# Fitting a helical minibinder to bacterial acylphosphatase

The surface of bacterial acylphosphatase covered by this binder consisted mostly of loops. One loop offered small hydrophobic side chains, an asparagine and exposed backbone, and another carried a glutamate beside a methionine. A helix contributed an arginine, a strand supplied another asparagine, and the chain ended in a phenylalanine.

Target sequence: MPSIKRIHLIIHGIVQGVNFRFSTRQKALSLGLKGWVRNKKDGSVEAVAEGSEEAISEFIKWCNIGPEMANVTKVQIKEVTASSMLGKFSIEF

Starting sequence of the 88-residue binder: VKTKEELRREIREKRKELKALSKEQKKLLKVYRKIKRKIRRLLGGEEARRKLLEVDKAFQKPYTAIGTKMDKVMLEISEAEEELRRLQ

Predicted structure:
Amino acid sequence: MPSIKRIHLIIHGIVQGVNFRFSTRQKALSLGLKGWVRNKKDGSVEAVAEGSEEAISEFIKWCNIGPEMANVTKVQIKEVTASSMLGKFSIEF
Amino acid sequence: VKTKEELRREIREKRKELKALSKEQKKLLKVYRKIKRKIRRLLGGEEARRKLLEVDKAFQKPYTAIGTKMDKVMLEISEAEEELRRLQ
Repeated sequence: MPSIKRIHLIIHGIVQGVNFRFSTRQKALSLGLKGWVRNKKDGSVEAVAEGSEEAISEFIKWCNIGPEMANVTKVQIKEVTASSMLGKFSIEF
Repeated sequence: VKTKEELRREIREKRKELKALSKEQKKLLKVYRKIKRKIRRLLGGEEARRKLLEVDKAFQKPYTAIGTKMDKVMLEISEAEEELRRLQ
């Protein structure tokens, strides 16, 4: 039985204004992940991602790097209960 | 209070602006990459490392300035689309 995992991430650093949300969506879609990503008012990027344990692991590795012009300084991760349905990975506001 | 047609026109104009900004940011990134490739090819060791860092610093501000404008335009499009939905 495939293991489905949902995580909540807060990504800190120089992560807004560097196409982080677009790049995150592209990576998540390539991994078959559901969820969303948005800019927070404090300058961080927030995401929720759901999928296989393997896809989630790859996604976390990517989030610690980010797109070329980003400077990721910290990624806070929390596994969350999959209580509601998530759609195709989207950019939210 | 805006009409549906005014909102649709606003969204079209902002999407055009977003496309132009995206094109400018991509051009900047291409120049950035070309310069870094040249440095890596022509220089070595500590000199290359220092020059690459200088390039990173020089491009960070103009790149993020364009990106910040794009983020704002995307938010404005989202808000206009939401208002249009309320009228429908």

All structures and effects on binding described here were computed, and none has been tested by experiment.

On binder helix 1, Q25 hydrogen-bonded to target N19, while L29, Y32 and R33 covered target E68 and M69. On helix 2, Q60 and Y63 met both target loops, D71 engaged target G17, R21 and N39, and M74, L75 and S78 gathered around target F93. Each round mutated the best design so far, called the parent, and was judged against it. Residues below belong to the binder unless marked as the target's.

## Round 1

The prediction for the Q25->Y + Y63->L variant was that it bound the target far worse. Both original side chains had hydrogen-bonded to target N19, and Y63 had also rested against target V18 and M69. Leucine lacks tyrosine's reach and hydroxyl, which may have mattered, but the variant could not be placed reliably on the target. The starting design remained the parent.

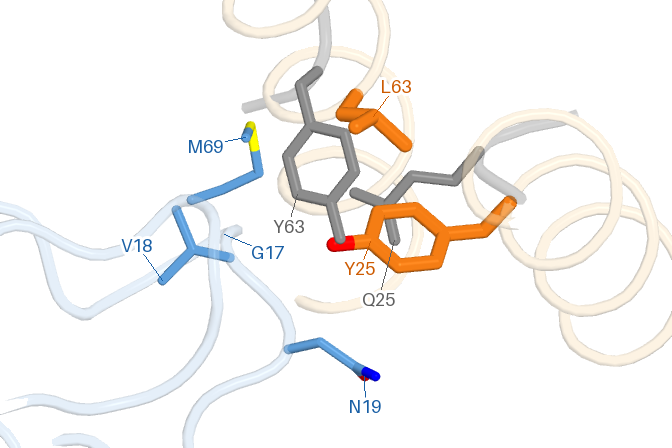
Y63->L and Q25->Y near target G17, V18, N19 and M69, with old side chains gray, new ones orange and target residues blue. Dashes in these pictures mark polar contacts in a single prediction; the text goes by what most predictions agree on, which may be fewer bonds.

## Round 2

With D71->F + M74->L present, the modelled hold on the target loosened greatly. D71 had formed a salt bridge with target R21 and hydrogen bonds to target N39 and the G17 backbone, while M74 had touched target F93. No dependable binding geometry emerged, plausibly because a phenyl ring cannot replace a carboxylate among polar partners.

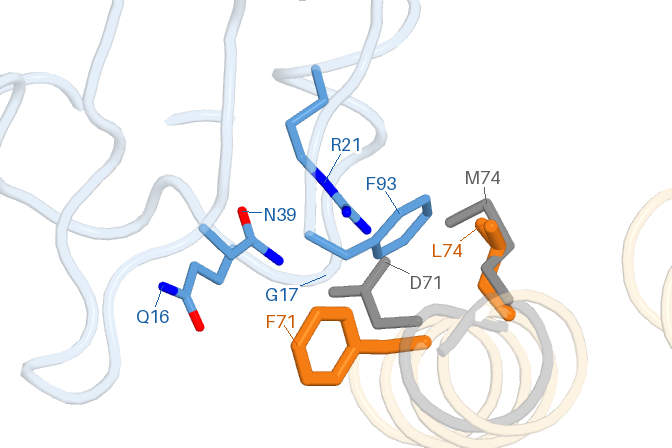
D71->F and M74->L laid onto the parent's pose, beside target Q16, G17, R21, N39 and F93.

## Round 3

Following F59->L + S78->R, predicted binding was sharply reduced. F59 had only grazed target M69, and S78 had sat against target F93. The variant's placement was uncertain, so its contacts could not show whether the smaller leucine or the long, charged arginine was responsible.

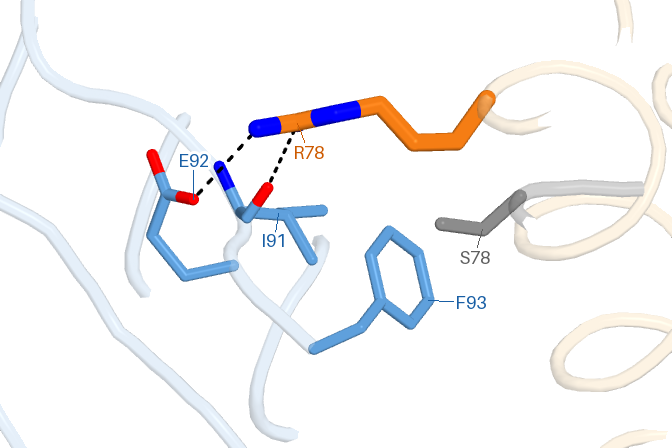
S78->R beside target I91, E92 and F93.

## Round 4

The E10->L + T64->I variant was predicted to bind about as well as the parent. Position 10 made no lasting target contact in either form. Isoleucine pressed on target V18, which threonine had only brushed, but Q60 lost its contacts with target I14 and the M69 backbone. Gain and loss may have cancelled, and neither mutation was kept.

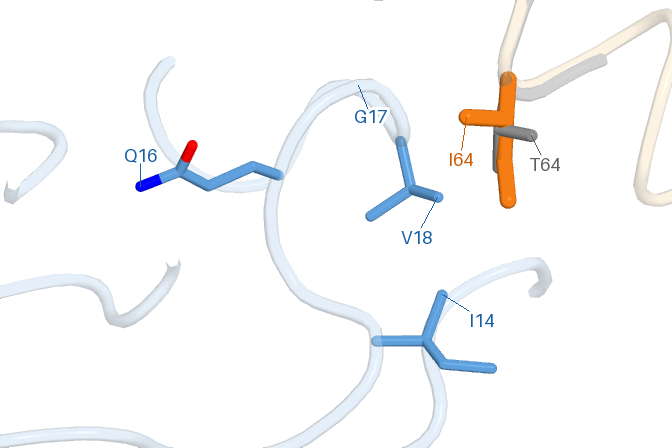
T64->I beside target I14, Q16, G17 and V18.

## Round 5

When R33->G + S78->R was present, the computed grip weakened greatly. Glycine gave up the packing and salt bridge between R33 and target E68, and it generally destabilizes helices. R78 still lay against target F93. The visible loss was therefore at position 33, although S78->R had now appeared in two poor variants.

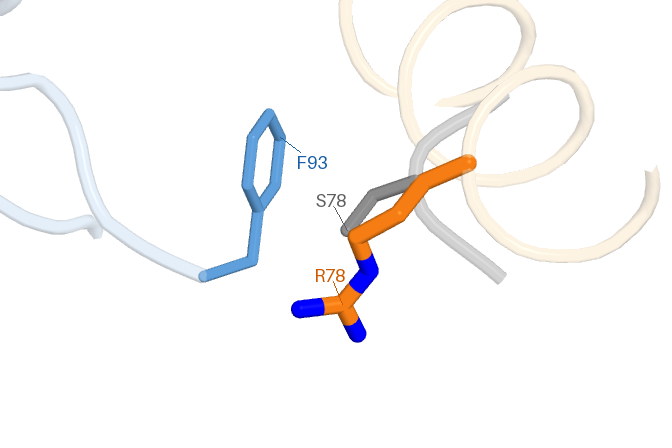
S78->R beside target F93.

## Round 6

Following L29->I + Q60->M, predicted binding fell steeply. I29 contacted target E68 as well as M69. M60 also touched target M69, but lacked glutamine's hydrogen bond to that residue's backbone and its contact with target I14.

Elsewhere, Y63 lost its bond to target N19, D71 lost its bonds to target G17 and N39, and R15 approached the like-charged target R25. New packing of L18 and S22 against target F22 apparently could not compensate.

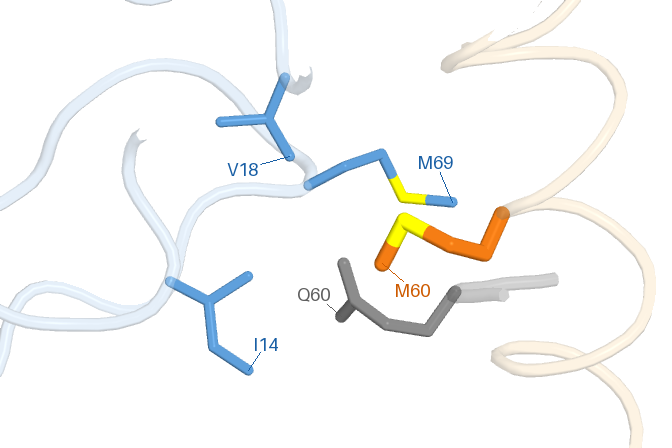
Q60->M beside target I14, V18 and M69.

## Round 7

For the G67->Y + L75->M variant, the prediction was far worse binding. G67 had lightly touched target G17, and L75 had leaned on target F93. A tyrosine may not fit where the helix passes so near the loop, but no trustworthy pose was available to confirm this.

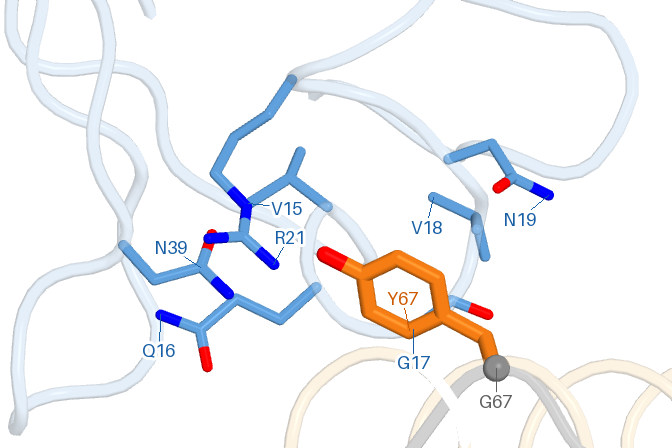
G67->Y laid onto the parent's pose, among target V15, Q16, G17, V18, N19, R21 and N39.

## Round 8

With Y63->F + T64->I in place, the modelled hold became much looser, and the binder shifted. F63 merely skimmed target G17, leaving tyrosine's partners, target V18, N19 and M69, while I64 met target Q16. Q25 and T68 found new partners, but Y32 and R33 lost their packing on the loop carrying target E68. Because T64->I had been tolerated in round 4, removal of the tyrosine hydroxyl was the likelier cause.

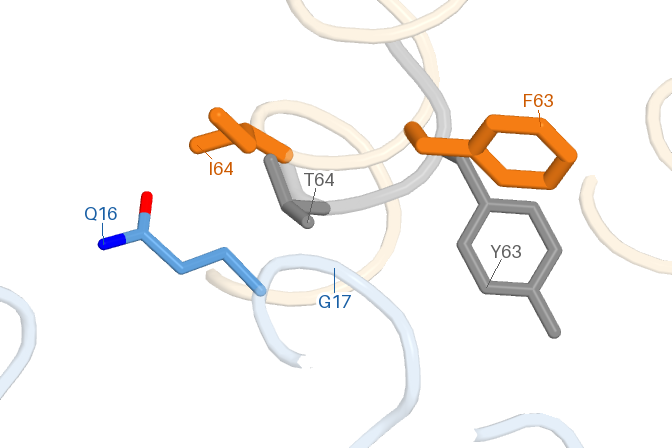
Y63->F and T64->I near target Q16 and G17, with the parent laid onto the new pose.

## Round 9

Following D56->R + Q60->R, predicted binding was enhanced. D56 had made no steady contact, whereas R56 hydrogen-bonded to the backbone of target E68 and A70. R60 preserved glutamine's contact with target I14 and its bond to the target M69 backbone, and K36 gained a salt bridge to target E68.

Arginine's length and hydrogen-bond donors probably suited the exposed carbonyls of this loop, and its charge would complement the glutamate. The mutations were not tested separately, and both passed into the new parent.

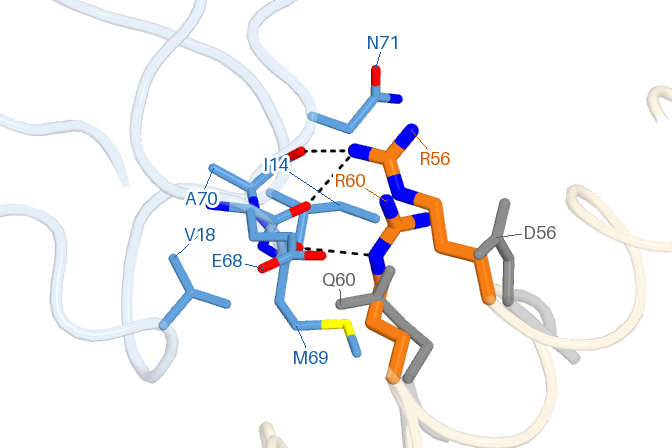
Q60->R and D56->R beside target I14, V18, E68, M69, A70 and N71.

## Round 10

The R33->H + D71->I variant was predicted to bind far worse than this new parent. R33 had paired with target E68 and D71 with target R21. Neither a mostly neutral histidine nor a nonpolar isoleucine would be expected to sustain those salt bridges, although the complex was too uncertain to inspect.

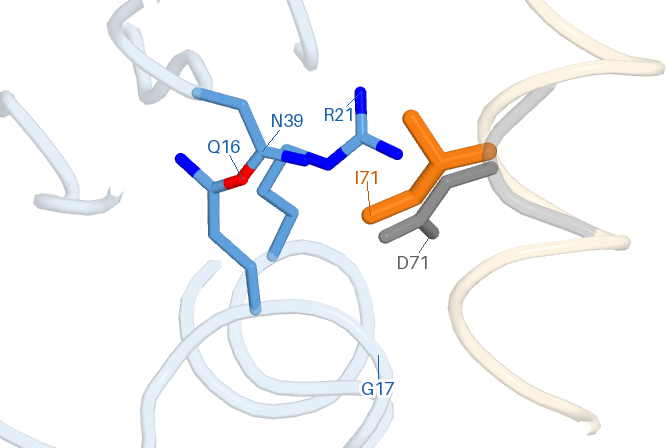
D71->I laid onto the parent's pose, near target Q16, G17, R21 and N39.

## Round 11

Once D71->N + L75->F was introduced, the computed hold slackened greatly. N71 hydrogen-bonded to target R21, but the salt bridge and the bonds to target G17 and N39 were gone. F75, despite its size, made less contact with target F93 than leucine had. Asparagine closely matches aspartate in shape, so the lost bonds suggested a need for the carboxylate itself, though F75 may have shared the blame.

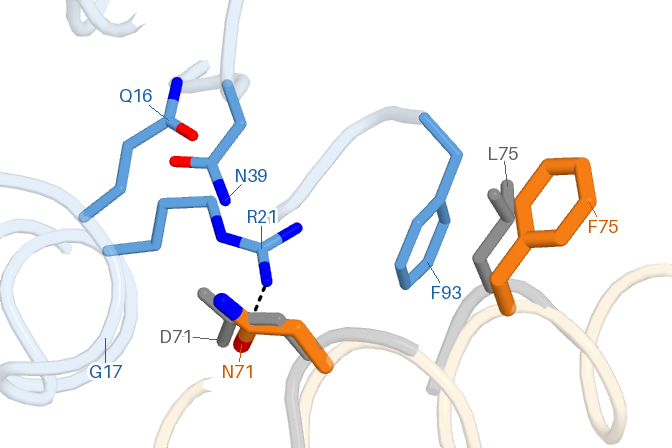
D71->N and L75->F beside target Q16, G17, R21, N39 and F93.

## Round 12

Following G67->A + M74->L, predicted binding was essentially unaltered. Alanine's methyl settled against target V18 and N19, and position 74 kept target I91 while exchanging target F93 for F22. L18 and S22 also reached target F22, and R56 met target M69, but L29, R33 and R60 each lost packing. The interface seemed to have traded contacts evenly, and the parent was retained.

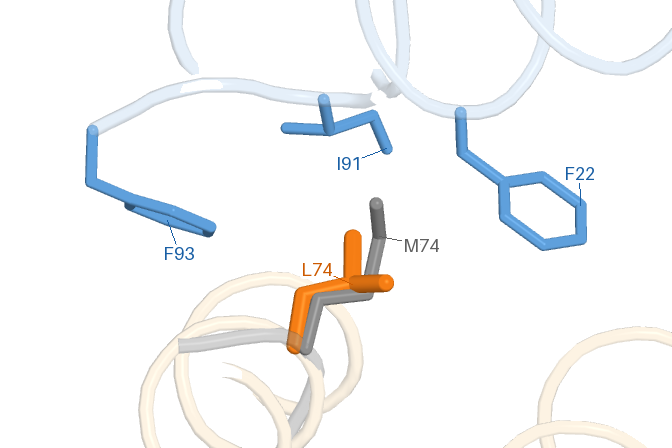
M74->L near target F22, I91 and F93, with the parent laid onto the new pose.

## Round 13

The computed verdict on T64->S + D71->S was that it bound worse. Position 64 remained in light contact with the target. S71 hydrogen-bonded to target R21 but lost the salt bridge and the links to target G17 and N39, while Q25 and Y63 both released target N19. Serine was probably too short, as well as uncharged, to stand in for aspartate.

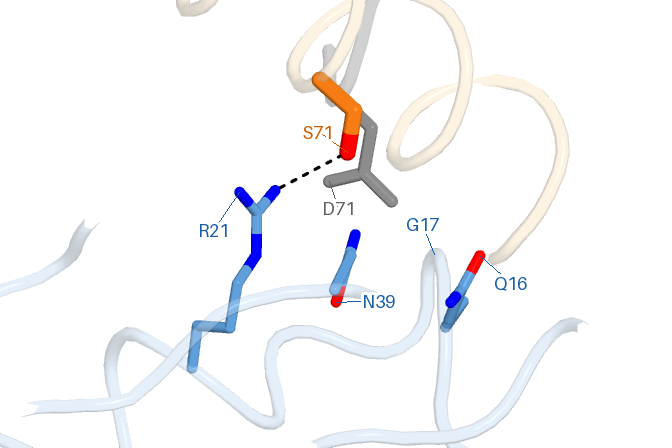
D71->S beside target Q16, G17, R21 and N39.

## Round 14

With Q25->M + R33->K present, the predicted hold loosened. Methionine lay against target N19 without glutamine's hydrogen bond, and Y63 lost its bond to the same residue. K33 kept the positive charge but no longer engaged target E68, and L29 left target M69. A new hydrogen bond from Y32 to target E68 apparently did not offset these losses.

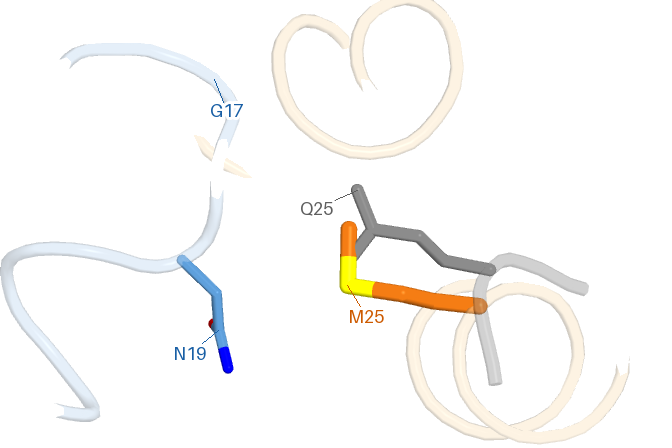
Q25->M beside target G17 and N19.

## Round 15

Following T68->D + S78->E, modelled binding was reduced. D68 only brushed target Q16 and G17, and E78 still touched target F93, so the contacts did not explain the decline. One possibility is that the added carboxylates shed water without gaining charged partners.

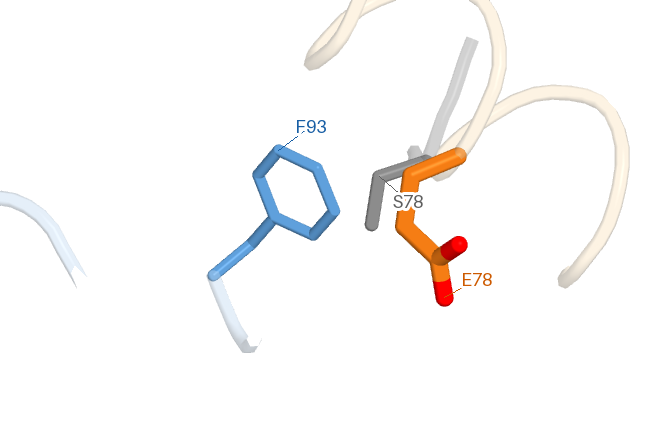
S78->E beside target F93.

## Round 16

The prediction for the L29->F + T64->V variant was that it bound better. Leucine had touched only target M69, whereas the broader F29 ring covered target E68 too. V64, similar to threonine in shape but nonpolar, made glancing contact with target I14, Q16, G17 and V18.

Y32 gained a hydrogen bond to target E68, and R60 added packing against target M69 and a bond to the target A70 backbone. Meanwhile R33 withdrew from target E68, and R56 lost its bond to that residue's backbone. A closer fit around this loop may explain the net gain, though neither mutation could be credited alone. The variant became the parent.

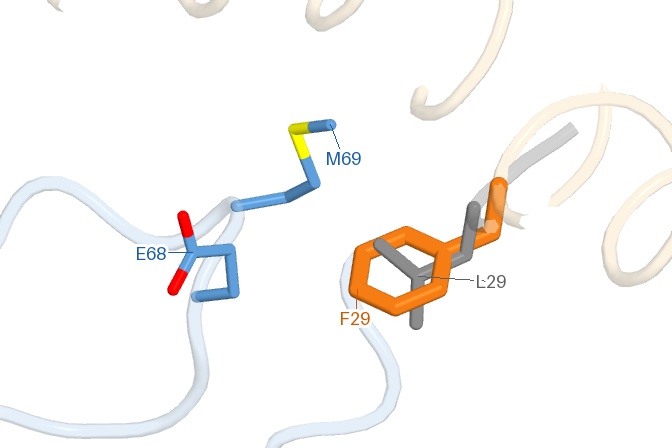
L29->F beside target E68 and M69.

## Round 17

With K69->P + L75->D in place, the modelled hold stayed about the same. Position 69 had no steady target contact, and proline carried no evident cost despite its tendency to disrupt helices. D75 exchanged leucine's packing against target F93 for a salt bridge with target R21, perhaps an even trade. The parent was kept.

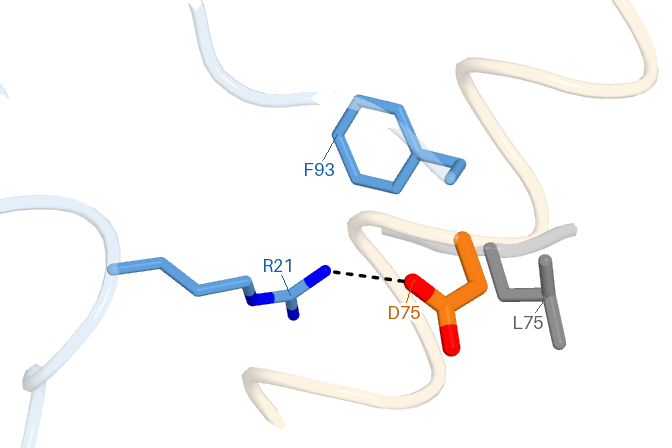
L75->D beside target R21 and F93.

## Round 18

Following I35->L + E54->K, predicted binding was little changed. Neither position engaged the target before or after mutation, which probably explains why even a charge reversal made no clear difference. Neither mutation was carried forward.

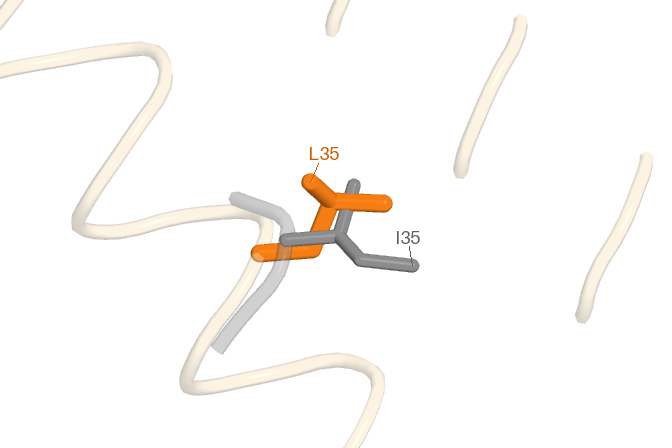
I35->L, with no target residue near enough to be drawn.

## Round 19

The R33->M + T68->L variant was predicted to bind about the same. R33 had already left target E68 in this parent, so methionine removed no contact. L68 rested against target Q16 and G17, more fully than threonine had, without evident benefit. The parent stood.

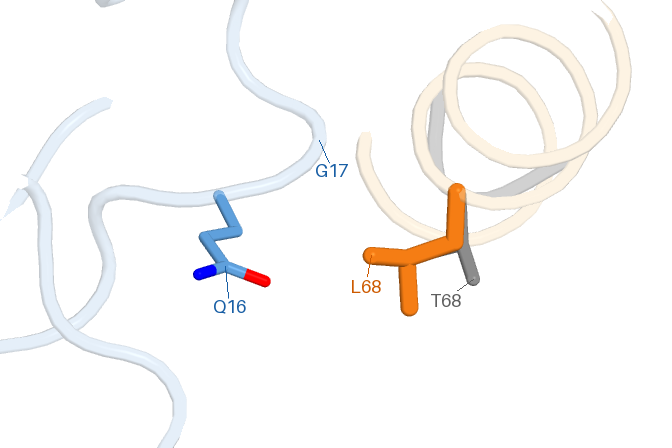
T68->L beside target Q16 and G17.

## The resulting design

The best design was the round 16 variant, carrying L29->F + D56->R + Q60->R + T64->V. It was predicted to bind better than the starting design, and its interface was modelled with confidence.

Final sequence: VKTKEELRREIREKRKELKALSKEQKKLFKVYRKIKRKIRRLLGGEEARRKLLEVRKAFRKPYVAIGTKMDKVMLEISEAEEELRRLQ

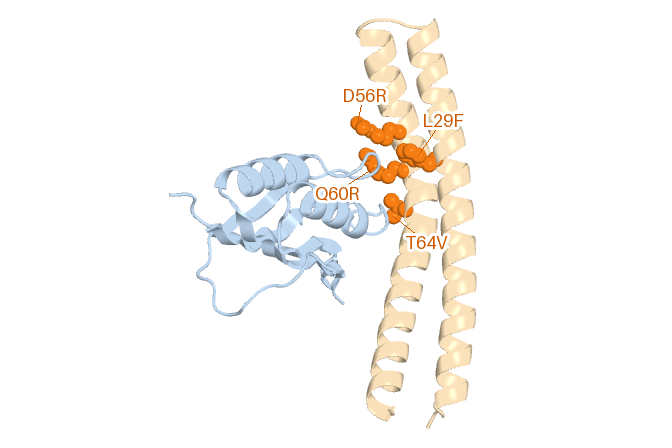
The final complex, with the target pale blue, the binder pale orange and side chains that differ from the start shown as orange spheres.

## What the target wants from a binder

Because mutations came in pairs, preferences at single positions remain inferences. The predictions most consistently favored aspartate at binder position 71, facing target G17, R21 and N39, and every variant that replaced it fared worse. They also favored hydrogen-bonding partners for target N19, supplied by glutamine at 25 and tyrosine at 63.

Around target E68, M69 and A70, the predictions favored aromatic side chains at binder positions 29 and 32 and long, positive donors at 36, 56 and 60. In the final model, K36 and R56 both formed salt bridges with target E68, and R33 had become replaceable. M74, L75 and a small serine at 78 covered target F93, although variants with leucine at 74 or aspartate at 75 found other partners and held level.

Near target G17 and V18, valine or isoleucine was accommodated at binder position 64, and glycine or alanine at 67. The predictions argued against a bulky ring at 67, a long charged side chain at 78, and giving up the hydrogen bonds at 25, 60, 63 or 71 for nonpolar contact.